Client: The target is a bacterial plasmid stabilization system protein: MRALKWTSKALSDLARLFEFLAPVNRSAAARTVQSLTRAPETLLANPRIGEQLEEFQPRDVRRLLVGPYEMRYEIQGMTLYILRVWHVREDR

The starting nanobody, numbered sequentially, is: EVQLVESGGGVVQPGGSLRLSCAASGFTFSDNAMYWYRQAAGIERELIASIFGEIVRDQVDSVKGRFTISRDNSENTMYLQMNSLRAEDTGLYYCAAASEGSGYSLYGIDADYWGQGTLVTVSS

Consultant: Every structure and binding effect here is computed rather than measured.

Client: How would you characterise the impact of I55L, R57T and D58G on the bound state?

Consultant: It is predicted to be greatly stabilised. The starting design has no reliable pose, but with these CDR2 replacements, binder L55 nestles against the target's helical L14, A15, F18 and V33. Binder T57 forms a backbone hydrogen bond to target T37, and G58 grazes target Q34. Leucine plausibly suits that hydrophobic patch, though the replacements share the credit. All three carry forward as the best design so far.

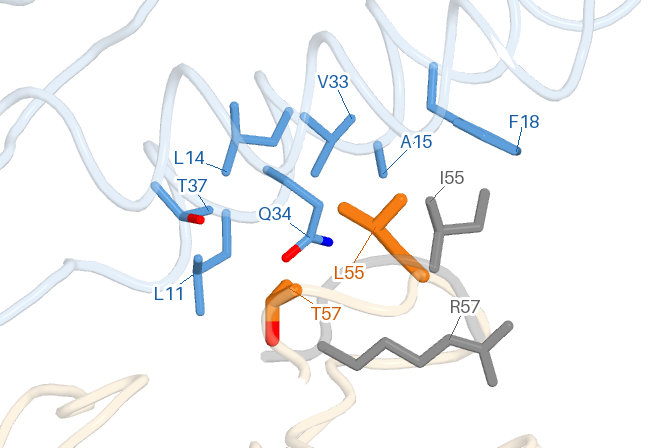
I55L and R57T, with old side chains gray, new ones orange, and target residues including L14, A15, F18, V33 and T37 blue. These views use one predicted model apiece and draw its polar contacts as dashes; a bond that most other predictions lack is treated as absent in the text.

Client: Is binding better after V56Y, S102G and L106F, or not?

Consultant: Not. It's predicted to be far worse. Beforehand, binder L106 in CDR3 rests against target W6, L11 and T37, while V56 and S102 only brush target V33 and K5, respectively. The variant cannot be placed reliably. The added rings may crowd the interface, but this round isolates neither.

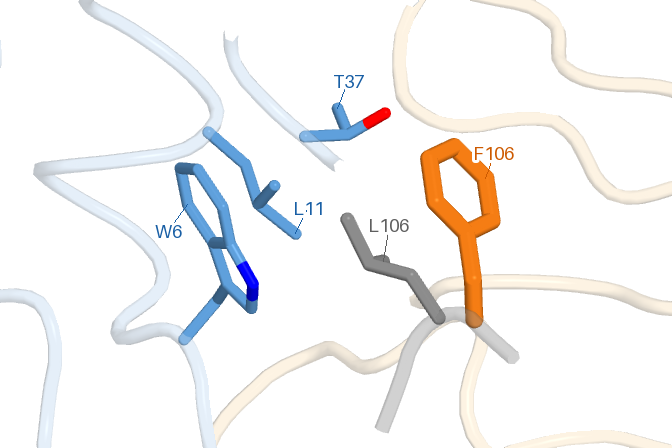
L106F overlaid on the earlier pose, beside target W6, L11 and T37.

Client: If we make Y104I, do we lose affinity?

Consultant: Yes, predicted affinity falls sharply. Binder Y104 in CDR3 hydrogen-bonds backbone to backbone with W6 on a target strand, and lies against target S8 and L11. Isoleucine keeps the bond and the L11 contact but loses S8. The backbone bond alone seems insufficient, and a branched side chain may fit less well than tyrosine's flat ring.

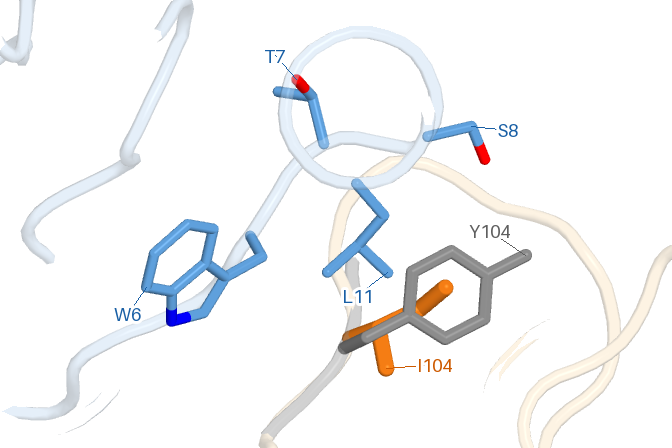
Y104I beside target W6, T7, S8 and L11.

Client: Give a verdict on F52P: tighter, looser, or same binding?

Consultant: Much looser, by prediction. Binder F52 in CDR2 leans on the target helix at S8 and L11, and with proline no dependable pose emerges. Proline removes the aromatic surface and constrains the backbone, either of which could be responsible.

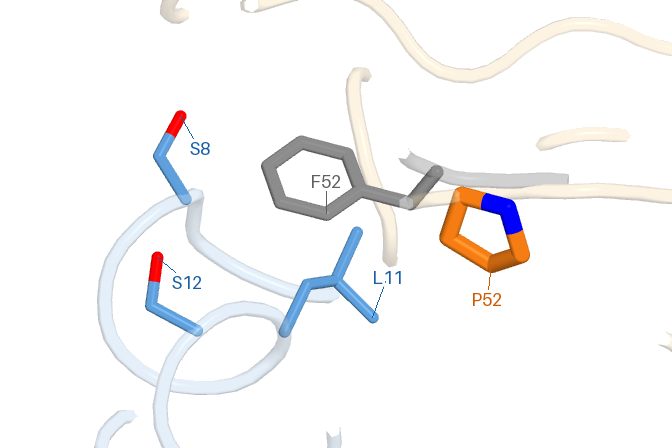
F52P overlaid on the earlier pose, near target S8, L11 and S12.

Client: Where does the variant with Y104F and Y107F land relative to the best design so far?

Consultant: Far below it in predicted binding. Binder Y107 in CDR3 hydrogen-bonds to target T37 and sits against T37 and R38. Both replacements keep the ring and remove only the hydroxyl, yet the pose becomes uncertain. That suggests at least one hydroxyl matters, without saying which.

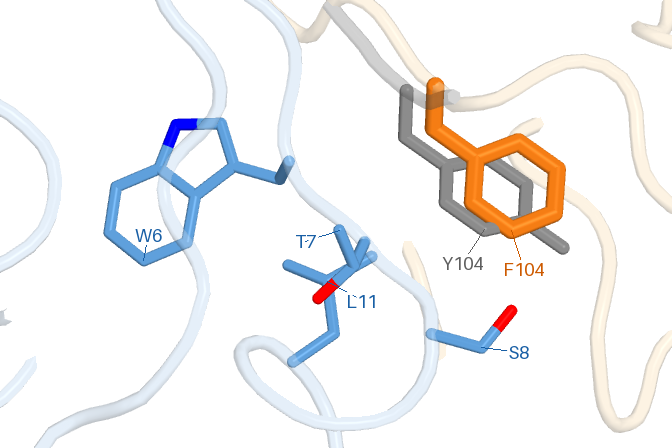
Y104F beside target W6, T7, S8 and L11.

Client: Is it true that L55G would leave binding to the target unaffected?

Consultant: No, binding is expected to drop steeply. Glycine has no side chain to cover target L14, A15, F18 and V33, and no convincing pose remains. As a lone replacement, it supports the idea that leucine anchors CDR2 in this hydrophobic patch.

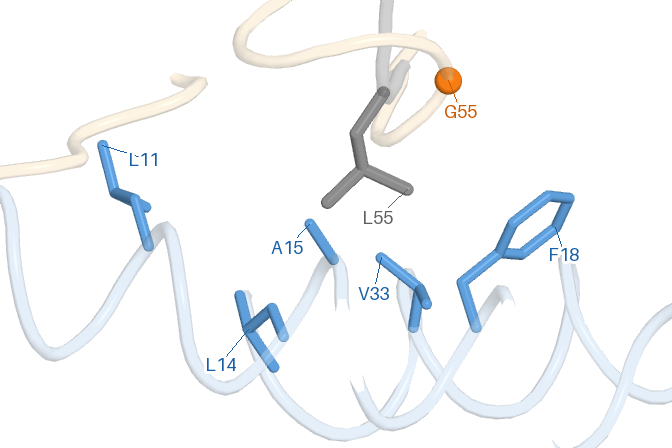
L55G overlaid on the earlier pose, facing target L14, A15, F18 and V33.

Client: What is the impact of Y104W on the bound state?

Consultant: The modelled bound state is strongly destabilised. Tyrosine's fit against target W6, S8 and L11 gives way to an unresolved arrangement. Being aromatic is apparently not enough, and tryptophan may be too broad for the space.

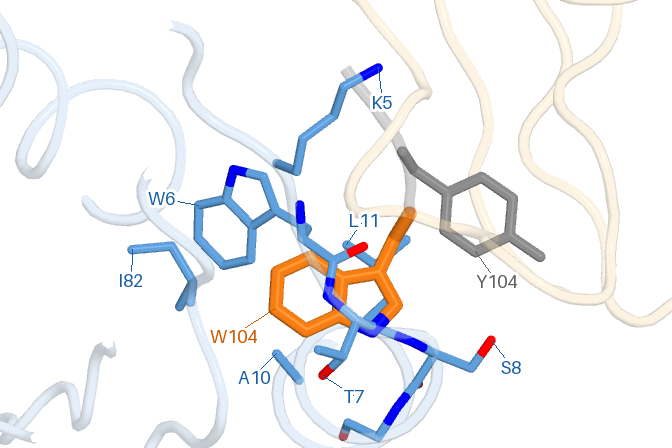
Y104W overlaid on the earlier pose, among target residues including W6, S8 and L11.

Client: Is binding better after L55Y, Y104P and Y107R?

Consultant: No, it's predicted to be much worse, with no trustworthy pose. Tyrosine brings bulk and polarity to the patch around target F18. Proline lacks a backbone amide hydrogen, which could disturb pairing with target W6, and arginine removes the ring beside target T37 and R38. Any of these could contribute.

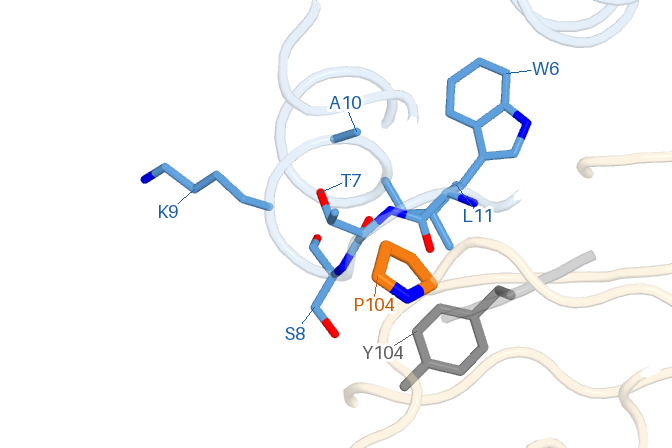
Y104P overlaid on the earlier pose, along target W6 through L11.

Client: If we make F52D, S102H and S105G, do we lose affinity?

Consultant: Yes, computed affinity falls a long way, and the binder's placement is unclear. Its serines only skim the target strand, S102 at K5 and S105 at L4 and K5. Putting a charge where F52 meets hydrophobic target L11 is a plausible cause, though it can't be separated from the other changes.

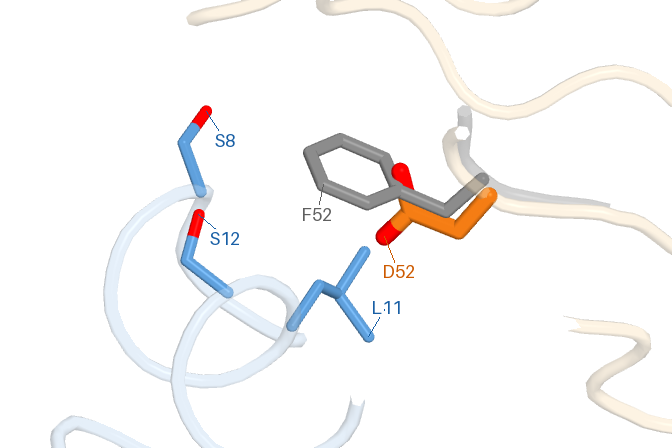
F52D overlaid on the earlier pose, near target S8, L11 and S12.

Client: Your verdict on E100G with S105V: tighter, looser, or the same?

Consultant: Tighter, the prediction says. In CDR3, position 100 gives up a faint contact with target S8, and V105 skims target L4 and K5 much as serine does. Binder S102 also gains a hydrogen bond to target K5. The replaced residues' own contacts explain little, so perhaps the loop settles differently. Both replacements carry forward.

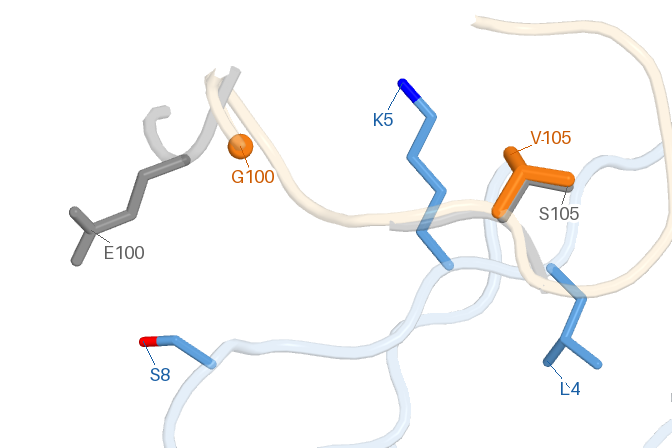
S105V and E100G with target L4, K5 and S8.

Client: Where does the binder's A33V variant land relative to the best design so far?

Consultant: Above it in predicted binding. This CDR1 alanine has no consistent target contact, whereas valine just reaches target L11, possibly filling a small hydrophobic gap. Binder S102 switches its hydrogen bond from target K5 to Y81 and rests against that residue, while binder Y104 stops packing against target S8. A33V is kept.

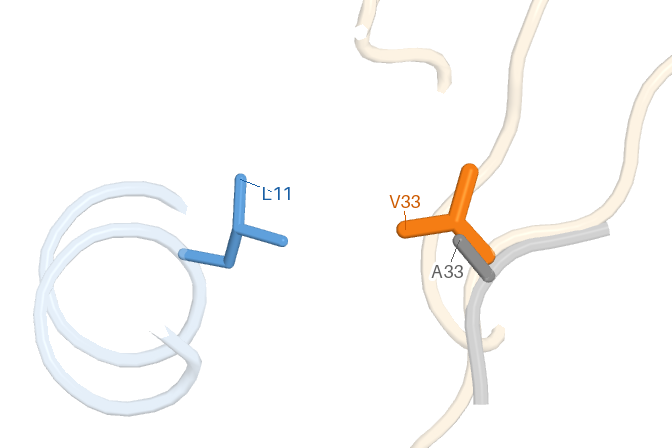
Binder A33V next to target L11.

Client: Is it true that L55G with Y107H would leave binding unaffected?

Consultant: No, predicted binding drops heavily, and no pose is well supported. The binder loses its leucine near target F18 and its tyrosine at target T37 and R38. L55G is already damaging alone, so this round says little about histidine.

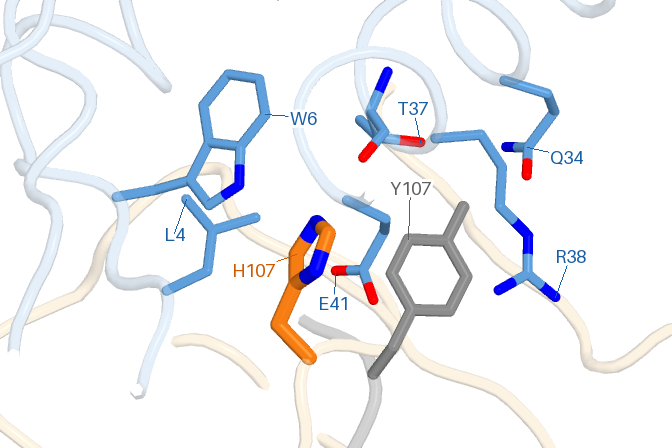
Y107H overlaid on the earlier pose, near target Q34, T37, R38 and E41.

Client: How would you characterise the impact of Y104N and V105L on the bound state?

Consultant: It is predicted to be greatly destabilised, and the pose shifts. Binder N104 only brushes target L4, without tyrosine's backbone bond to W6 or its L11 contact. Position 105 moves from target K5 onto W6, L11 and T37, while binder L106 loses target W6 and gains R38. Binder S102 leaves target Y81. A new salt bridge from binder D110 to target K5 apparently cannot compensate for the displaced loop.

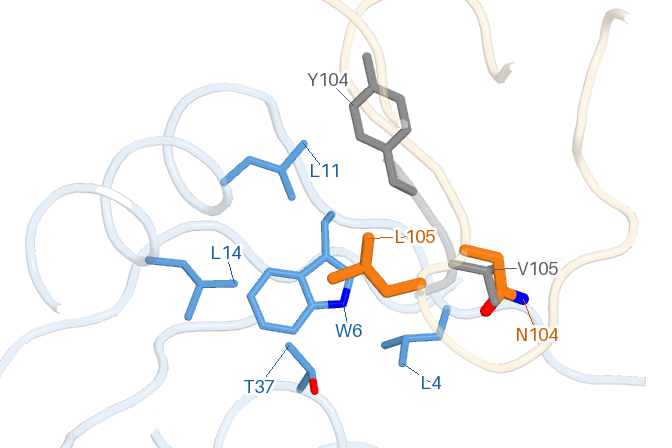
V105L and Y104N, with the old binder overlaid on the new pose, near target L4, W6, L11 and T37.

Client: Is binding better after Y104R, or not?

Consultant: Not. It's far worse in the prediction. Tyrosine pairs with target W6 and covers L11, whereas arginine yields no reliable pose. A flexible, charged side chain probably substitutes poorly for a ring against leucine.

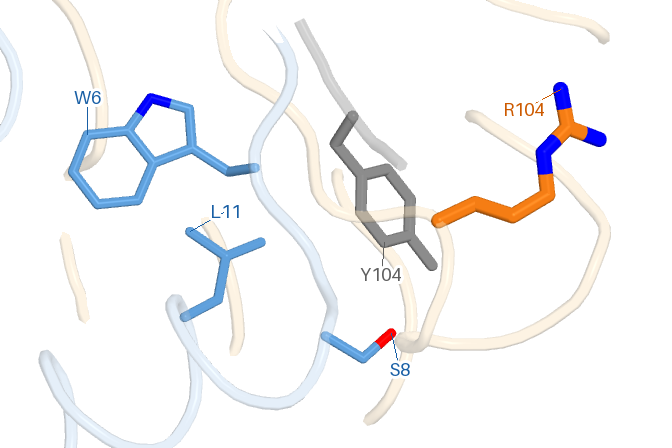
Y104R overlaid on the earlier pose, beside target W6, S8 and L11.

Client: If we make S102G, do we lose affinity?

Consultant: No, predicted affinity is about the same. Serine's hydrogen bond and packing with target Y81 give way to glancing contacts with K5 and Y81, so that bond seems to add little. This also points toward V56Y or L106F as the trouble in the earlier round containing S102G. With no clear gain, S102 stays.

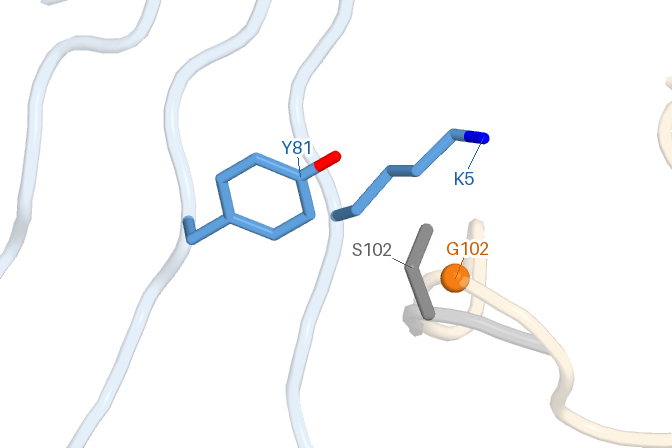
S102G beside target K5 and Y81.

Client: Give a verdict on Y107T: tighter, looser, or same binding?

Consultant: Far looser, as modelled. Threonine loses the hydrogen bond to target T37 and the packing against T37 and R38, merely grazing E41. It has a hydroxyl, but presumably lacks the reach and surface to lie along this helix.

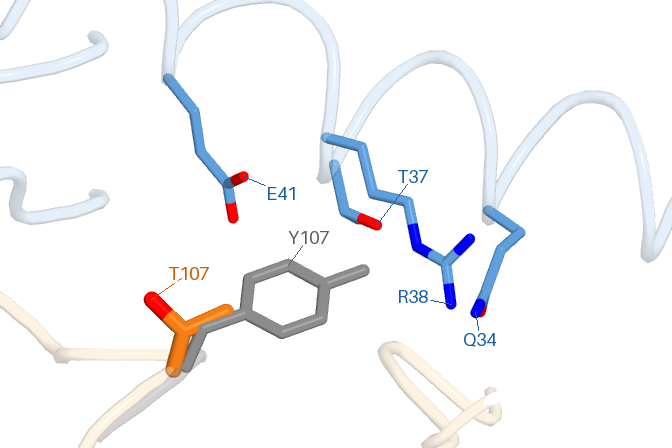
Y107T with target Q34, T37, R38 and E41.

Client: Where does the variant with G103D and L106W land?

Consultant: Far below the best design so far in predicted binding, with no settled pose. Binder G103 lightly touches target K5 and W6, and L106 fits against target W6, L11 and T37. Both replacements add bulk, so crowding is plausible, as is a need for glycine's flexibility.

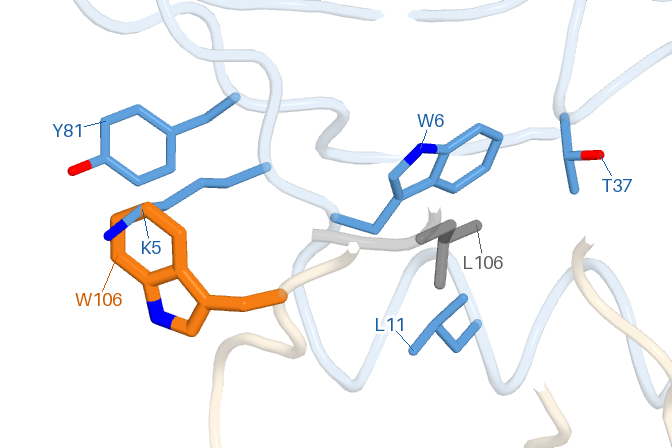
L106W overlaid on the earlier pose, among target K5, W6, L11, T37 and Y81.

Client: Is it true that binder replacements V33L and Y107D would leave binding unaffected?

Consultant: No, binding is expected to drop sharply. Binder L33 meets target L11 more fully than valine does, but D107 makes no lasting target contact, even with positively charged R38. Binder S102 also loses its hydrogen bond to target Y81. Losing tyrosine is the likelier cause, given Y107T, and leucine's own effect remains unknown.

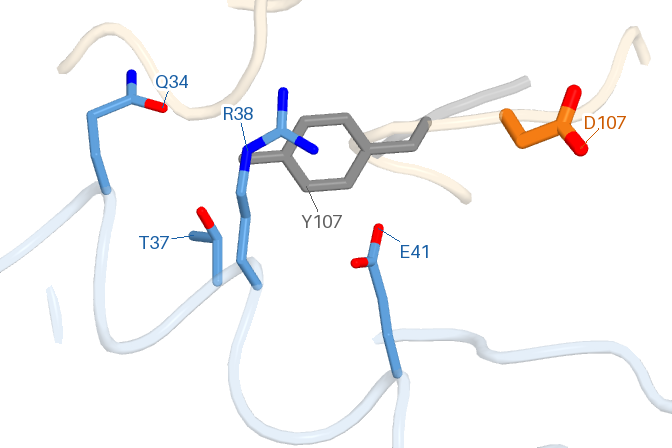
Y107D with target Q34, T37, R38 and E41.

Client: What is the impact of T57S, S102L and G103V on the bound state?

Consultant: It is strongly destabilised in the prediction. Beforehand, binder T57 has its backbone bond to target T37, S102 bonds to target Y81, and G103 lies by target K5 and W6. Afterwards the pose is uncertain. Larger side chains at 102 and 103 may obstruct CDR3, but the contacts don't identify a cause.

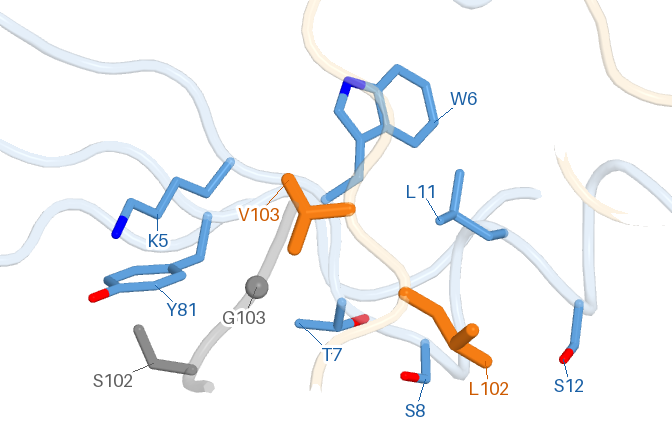
S102L and G103V overlaid on the earlier pose, near target residues including K5, W6 and Y81.

Client: Which design ranks best overall?

Consultant: The one carrying A33V, I55L, R57T, D58G, E100G and S105V. It has a confidently modelled interface and is predicted to bind far better than the start: EVQLVESGGGVVQPGGSLRLSCAASGFTFSDNVMYWYRQAAGIERELIASIFGELVTGQVDSVKGRFTISRDNSENTMYLQMNSLRAEDTGLYYCAAASGGSGYVLYGIDADYWGQGTLVTVSS

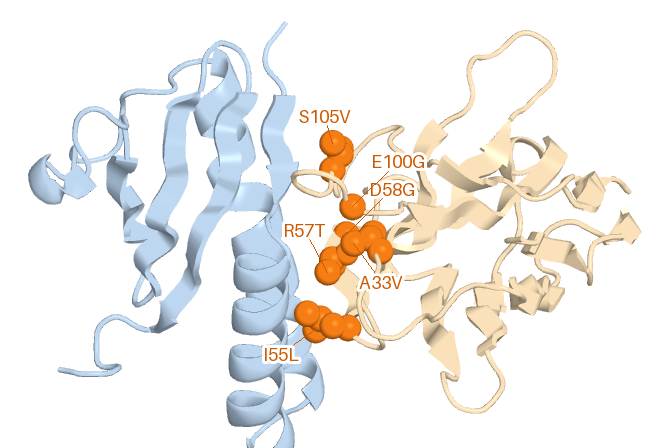
The whole final complex, with the target pale blue, the binder pale orange, and side chains that differ from the start as orange spheres.

Client: What does this target want from a binder?

Consultant: The predictions favor closely fitted hydrophobic side chains: binder L55 against target L14, A15, F18 and V33, binder F52 against target L11, and binder L106 against target W6, L11 and T37. They favor tyrosine at 104, covering target L11 while its backbone pairs with W6, and at 107, bonding to target T37 and lying along R38. Backbone hydrogen bonds from binder V56 and T57 to target Q34 and T37 support CDR2.

Around that core, they favor valine at binder position 33. G58, G100 and V105, which rests on target K5, are supported only in combination with other replacements, and position 102 accepts serine or glycine.

They argue against removing the side chain at 55, putting proline at 52, or exchanging either tyrosine. Larger rings at 106 and side chains at 103 also look risky, although that evidence comes only from combined replacements.